# A minibinder for a bacterial phosphocarrier protein

The starting design is a helical minibinder of 94 residues with no reliably predicted position on its target, the phosphocarrier protein of [Clostridium] aminophilum.

Target sequence: MISEQVILGVPEGLHLRPANRLCNIAIGFQSSITFRVRESDYNAKSVLSTLGACIRFGDTFEIRCDGPDEQEALKAMCEAVRGELT

Starting design: SLSKEELIDELIELLDEIEEEVDKKEDNEEQKKRLKEAIKKVKESIKKAKSMSPEELKELVSILKLVLSEVKNFYTFFSKLIIIFFQFILAELQ

Predicted structure:
């Protein structure tokens, strides 16, 4: 299991469209992927859970990846969260 | 490629499928009623949203497919999140 603290760089927050894109990235990995926000865990592979986390632009949260491809998963998720996806 | 009309038809079908799956799994009649109302408003807004591009419609199809998969594979304990999700969609369509 590896993790990283990140700041959401998506200006509109983790709303409908960014949550969909992030979820589609997450489901491409075998590892389990969770967000830890305000001491609660949210499943990054669930679009409903991701929206329910209510992460806004500039919020700090933790991404946790645990599995055979956890290194690749964490890199991809951090890039996406920082707004490095188009 | 699919036309806007075809994409709107697909969105309506996905919304019907989501409603059907929640009806099977949700026991709370008040939450079912709220869900049906939210879905009805989303259908009306999609049909009226002439300014949406085909790209925007395709993105909405993608997210509704994820929601449908989630409802099929998970428990009804997410019903409140589904209602909130449709409220987010309505705000985006306005």
């Amino acid at each position: 299991m590896i993790s990283e603290q990140v700041i959401l760089g998506v200006p509109e927050g983790l709303h409908l469209r960014p949550a969909n894109r992030l979820c589609n990235i997450a489901i491409g990995f075998q590892s389990s992927i969770t967000f830890r926000v305000r001491e609660s865990d949210y499943n990054a592979k669930s679009v409903l859970s991701t929206l329910g986390a209510c992460i806004r632009f500039g919020d700090t949260f933790e991404i946790r990846c645990d599995g055979p491809d956890e290194q690749e998963a964490l890199k991809a998720m951090c890039e996406a969260v920082r707004g490095e996806l188009t | 490629s699919l036309s806007k009309e075809e994409l709107i038809d697909e969105l309506i079908e996905l919304l019907d499928e989501i409603e059907e799956e929640v009806d099977k799994k949700e026991d709370n009649e008040e939450q079912k009623k709220r869900l049906k109302e939210a879905i009805k408003k989303v259908k009306e807004s999609i049909k009226k949203a002439k300014s949406m591009s085909p790209e925007e419609l395709k993105e909405l199809v993608s997210i509704l497919k994820l929601v449908l998969s989630e409802v099929k594979n998970f428990y009804t304990f997410f019903s409140k999140l589904i209602i909130i999700f449709f409220q987010f969609i309505l705000a985006e369509l306005q």

Nothing here is measured: every structure and outcome comes from a model that predicts structures. Each trial edits the working design, meaning the best binder so far, and is compared with it.

## The face of binder helix 3

Problem 1. L60Q puts a polar amide in place of a helix 3 leucine whose contacts are uncertain. What happens?

Solution. The variant is predicted to bind more weakly, and L60 stays. The binder's placement remains uncertain, so contacts cannot explain the loss.

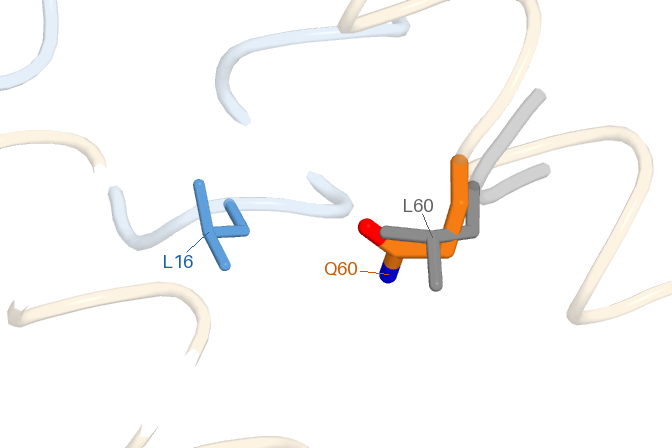
L60Q is shown near target L16, with the old side chain gray, the new one orange and the target residue blue. Here and below, any dashes link polar atoms that lie close in one sampled model; the text counts only contacts that most of the models share.

Problem 2. E70L swaps a helix 3 glutamate, also without reliable contacts, for a hydrophobic side chain. How does it fare?

Solution. Predicted binding is weaker, and the edit is dropped. No dependable arrangement emerges to suggest why.

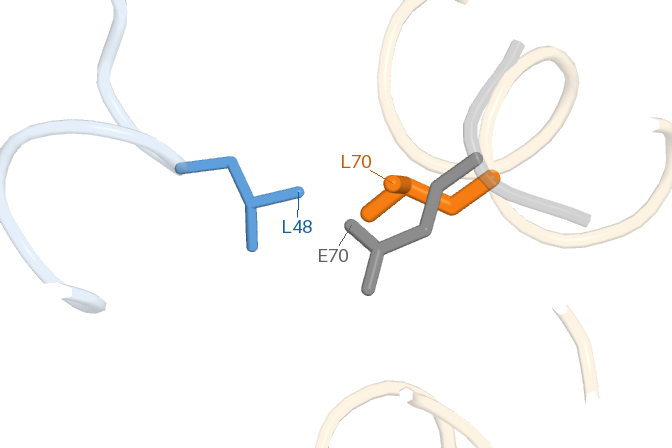
E70L is shown near target L48, with the old binder laid onto the new pose.

Problem 3. I63T and L66T turn two hydrophobic helix 3 residues with no established partners into smaller, polar threonines. What follows?

Solution. This design is predicted to bind more weakly, so neither edit stays. Its position is still unresolved. Lost hydrophobic surface or threonine's poorer fit in helices may contribute, but the two edits cannot be separated.

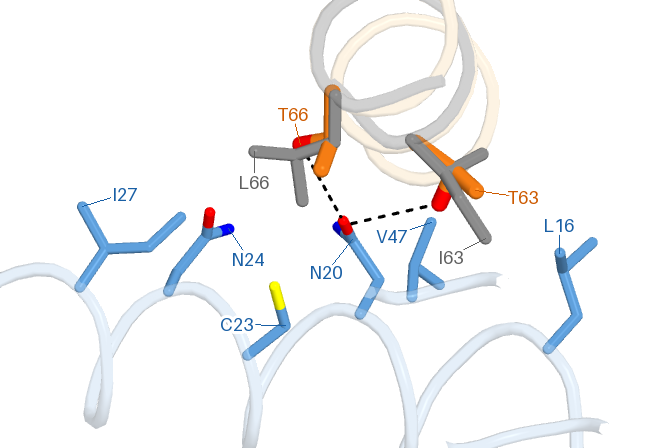
I63T and L66T are shown with target L16, N20, C23, N24, I27 and V47.

Problem 4. E70Q removes the glutamate's charge while roughly keeping its shape. With no reliable E70 contacts to go on, what would you expect?

Solution. The model predicts weaker binding, and the starting design stands. The charge may be useful, though the variant offers no trustworthy contacts to support that idea.

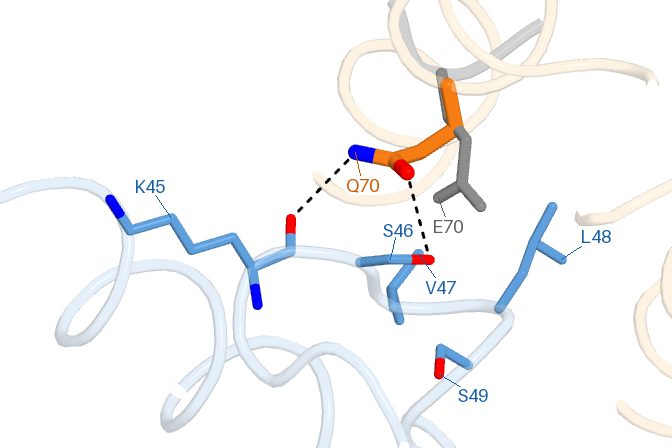
E70Q is shown beside target K45 through S49.

Problem 5. E70D keeps the charge of the same unplaced glutamate and shortens it by one carbon. What changes?

Solution. The variant is predicted to bind more tightly and becomes the working design. The binder now has a definite position: its D70 hydrogen-bonds to target S46 and the backbone of target V47 and L48, while resting against S46 and L48. These residues lie at the start of a target helix, where exposed backbone NH groups welcome a negative charge. Aspartate probably places its carboxylate there more readily than the longer glutamate.

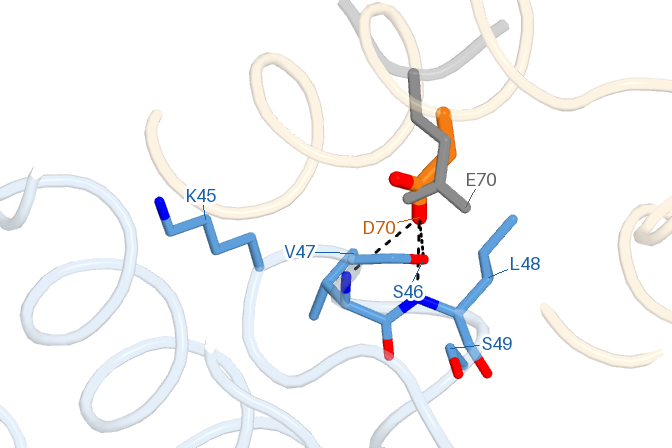
E70D is shown beside target K45 through S49.

## Around target R17 and S49

Problem 6. Binder E56, in helix 3, forms a salt bridge with target R17. What does shortening it through E56D do?

Solution. Predicted binding is about the same, and E56 stays. D56 also makes the salt bridge, perhaps because the flexible arginine can meet either acid.

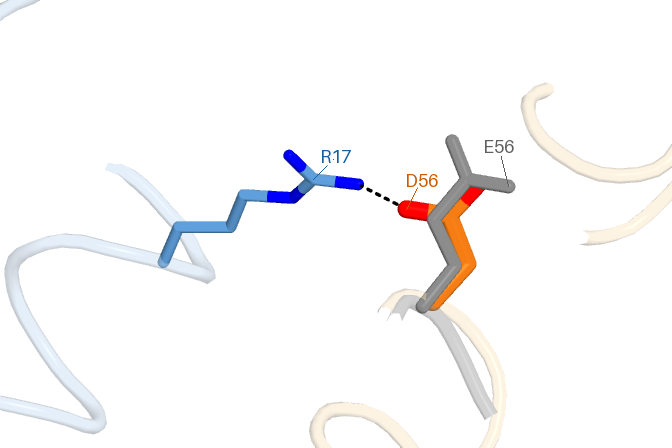
E56D is shown with target R17.

Problem 7. Binder F78, in helix 4, lies against target L48 and S49. How does F78T, which trades the ring for a small polar group, compare?

Solution. There is little change in predicted binding, so the edit is not kept. T78 has no lasting target contact, while binder E92 gains one with target L16. Either the ring contributes little or the new contact offsets its loss.

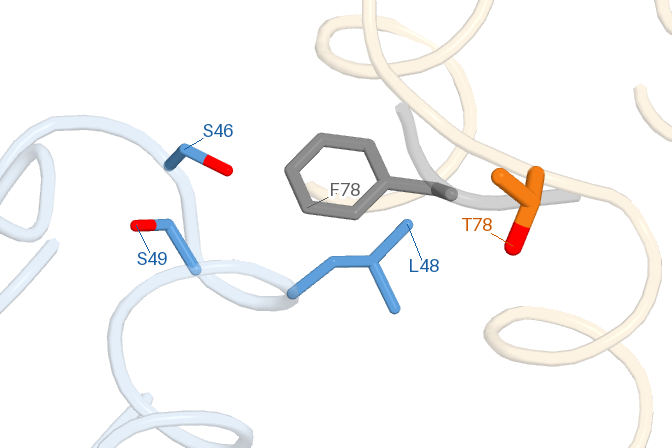
F78T is shown with target S46, L48 and S49.

Problem 8. F78Q replaces that same ring against target L48 and S49 with a flexible amide. What is the effect?

Solution. The variant is predicted to bind about as tightly, and F78 remains. Q78 makes no persistent contact, while binder I82 settles against target L48. Both replacements suggest that the ring is dispensable.

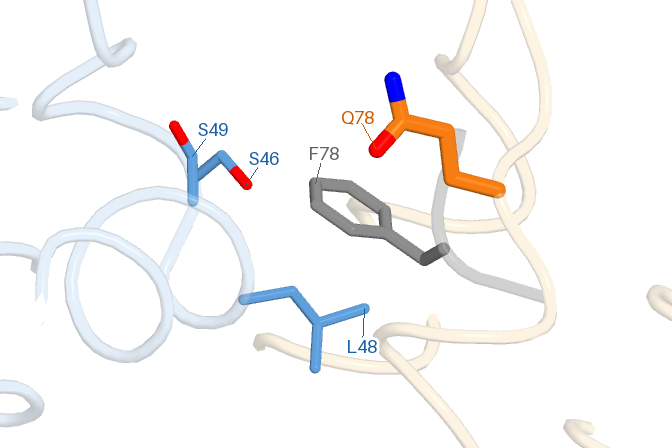
F78Q is shown with target S46, L48 and S49.

## The target backbone beside S46

Problem 9. D70K reverses the charge that meets target S46, V47 and L48, while I89T alters a helix 4 residue touching target L16. What results?

Solution. The design is predicted to bind far more weakly, and both edits are discarded. It no longer has a reliable position. Lysine cannot accept the aspartate's hydrogen bonds, a plausible cause, although I89T may share the blame.

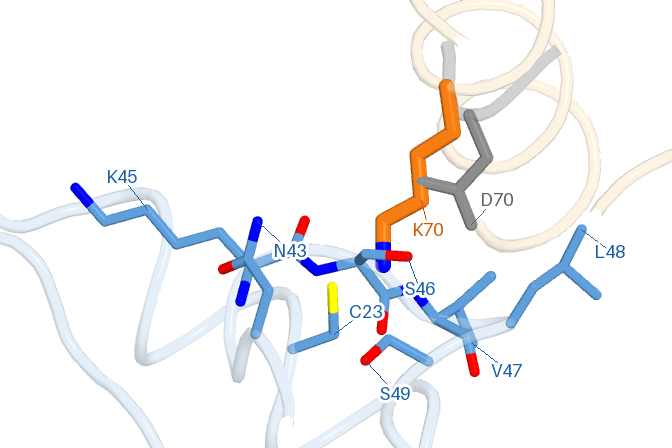
D70K is shown near target C23, N43 and K45 through S49, with the variant laid onto the earlier design's pose.

Problem 10. D70R alone puts arginine where aspartate bonds to target S46 and the adjoining backbone. How does the binder respond?

Solution. Predicted binding weakens sharply, so D70 stays. The binder's placement becomes uncertain, probably because a long, positive side chain is a poor partner for backbone NH groups.

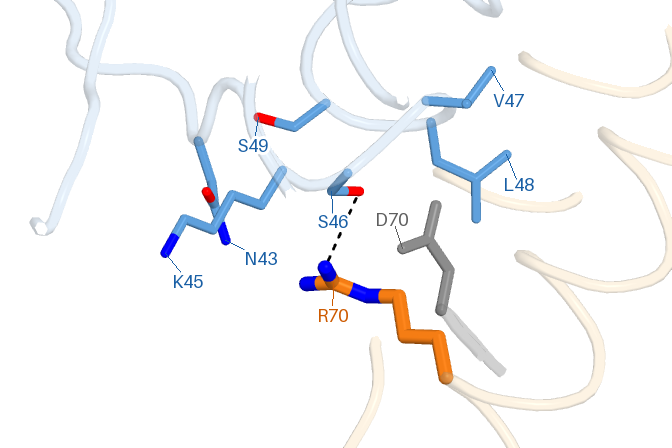
D70R is shown with target N43 and K45 through S49.

Problem 11. D70S offers a small, neutral hydroxyl to the aspartate's partners, target S46, V47 and L48. What happens?

Solution. This variant is also predicted to bind much more weakly and is set aside. The defined arrangement disappears. Across the residues tried here, neither small size, polarity nor negative charge seems sufficient alone; the site appears to favor a short acid.

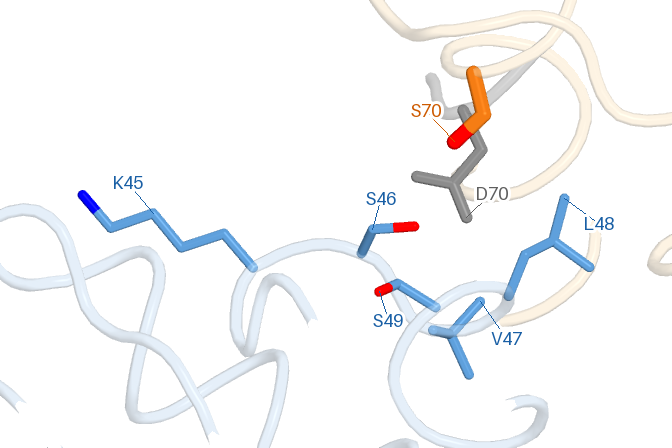
D70S is shown beside target K45 through S49.

## Around target L16, L48 and L51

Problem 12. Binder F88, in helix 4, makes no consistent target contact. What comes of F88M, which replaces its rigid ring with a flexible hydrophobic chain?

Solution. Tighter binding is predicted, and F88M joins the working design. M88 rests against target L16, suggesting that methionine can bend toward a surface the ring does not fit.

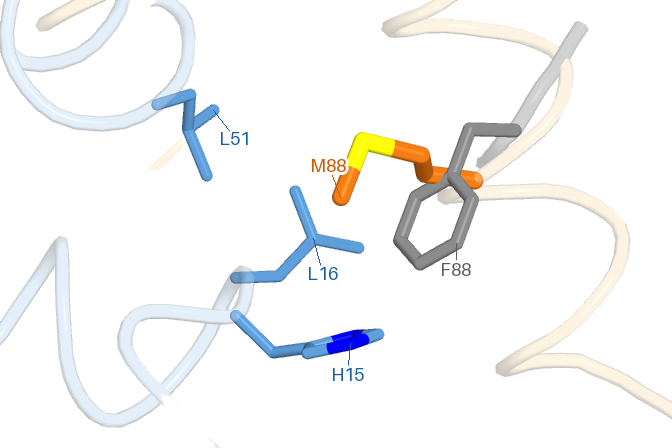
F88M is shown with target H15, L16 and L51.

Problem 13. P54V and V67A both alter helix 3, where P54 has no regular target partner and V67 presses against target L48. How does the pair fare?

Solution. The design is predicted to bind more tightly, and both edits carry forward. V54 still has no partner, and A67 only grazes target V47 and L48. Elsewhere, binder E56 and I63 gain packing against target R17, and binder F85 against target L51. Alanine may let the helices settle closer, or replacing proline may adjust the start of helix 3; the trial isolates neither.

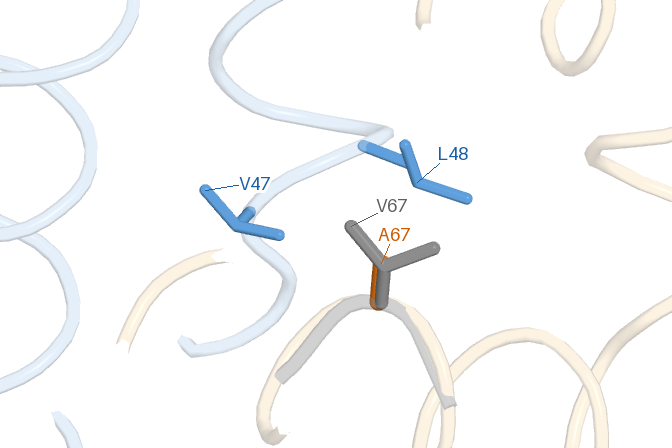
V67A is shown with target V47 and L48.

Problem 14. K58E reverses a helix 3 charge with no sustained target contact, and I82L reshapes a helix 4 residue that brushes target L48. What do you expect?

Solution. Predicted binding tightens, so the working design takes both. E58 finds no steady partner, and L82 still only brushes target L48. These contacts reveal neither the reason nor which edit matters.

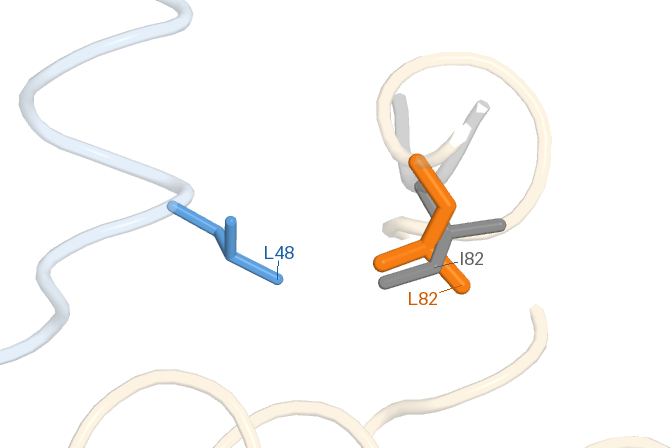
I82L is shown with target L48.

## Binder loops and the start of helix 3

Problem 15. D27K reverses a charge and S51G removes a side chain, both at loop positions without stable target contacts. What follows?

Solution. The variant is predicted to bind about equally well, and neither edit is kept. Neither new residue engages the target, which may explain the indifference.

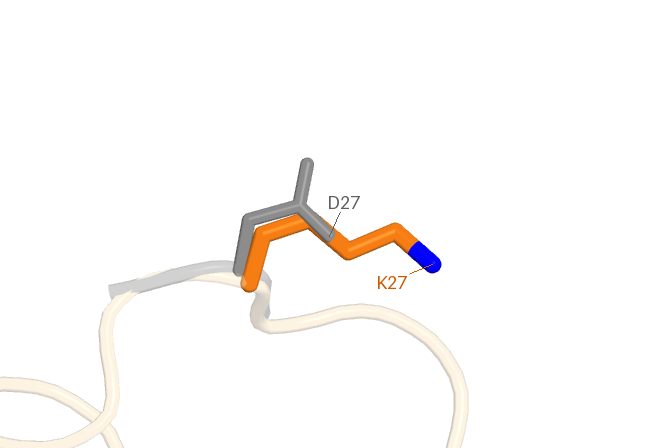
D27K is shown with no target residue close enough to draw.

Problem 16. E55K makes an acidic helix 3 residue, with no lasting target contact, basic. How does it compare?

Solution. Predicted binding is essentially unchanged, and E55 stays. K55 also lacks a target partner, so this charge probably matters little to the interface.

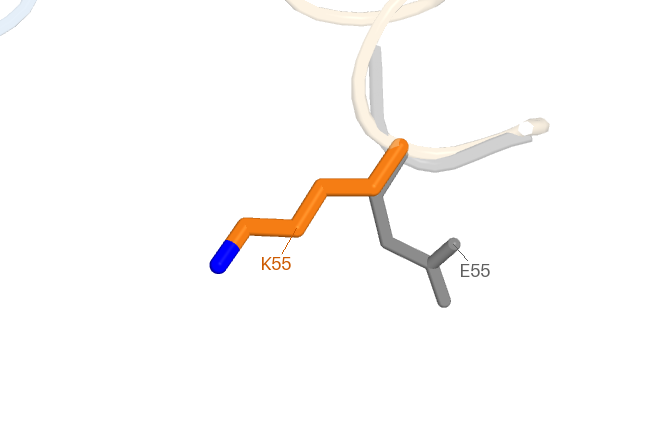
E55K is shown with no target residue near enough to include.

## What the target wants

The best design comes from trial 14 and carries P54V, K58E, V67A, E70D, I82L and F88M. It is predicted to bind far more tightly than the start, with a confidently modelled interface.

Final design: SLSKEELIDELIELLDEIEEEVDKKEDNEEQKKRLKEAIKKVKESIKKAKSMSVEELEELVSILKLALSDVKNFYTFFSKLLIIFFQMILAELQ

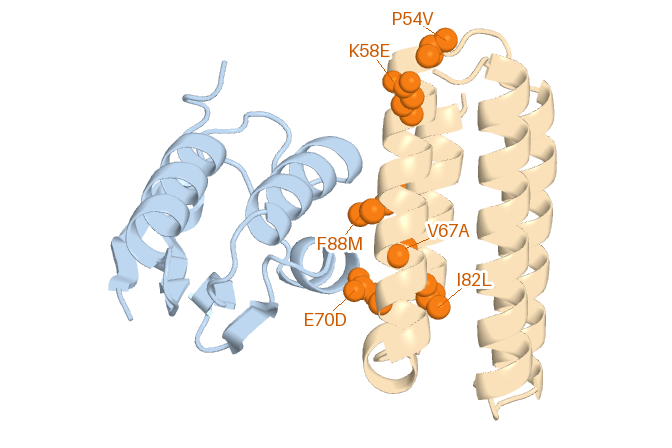
The final complex is shown with the target pale blue, the binder pale orange and side chains that differ from the start as orange spheres.

The predictions most clearly favor aspartate at binder position 70, accepting hydrogen bonds from target S46 and the backbone of target V47 and L48.

They also favor hydrophobic side chains nearby. Flexible binder M88 meets target L16 and L51, joined by binder F85 on both and I89 on L16. Binder A67 and F85 cover target L48, and binder L81 lies over target G52. Binder I63 touches target L16 and N20, while binder L66 meets target C23 and V47. Of these positions, only 88 is tested alone.

Polar contacts complete the modelled interface. Binder E59 and E92 form salt bridges with target R17, E59 also reaches target R21, and binder S62 hydrogen-bonds to target N20 and N24, though no trial edits these three. Binder position 56, beside target R17, accepts either acid.

The predictions tolerate the changes tried at binder positions 27, 51, 55 and 78. They disfavor glutamine at 60 and paired threonines at 63 and 66, at least in the starting design, and above all a longer, neutral or positive replacement for D70.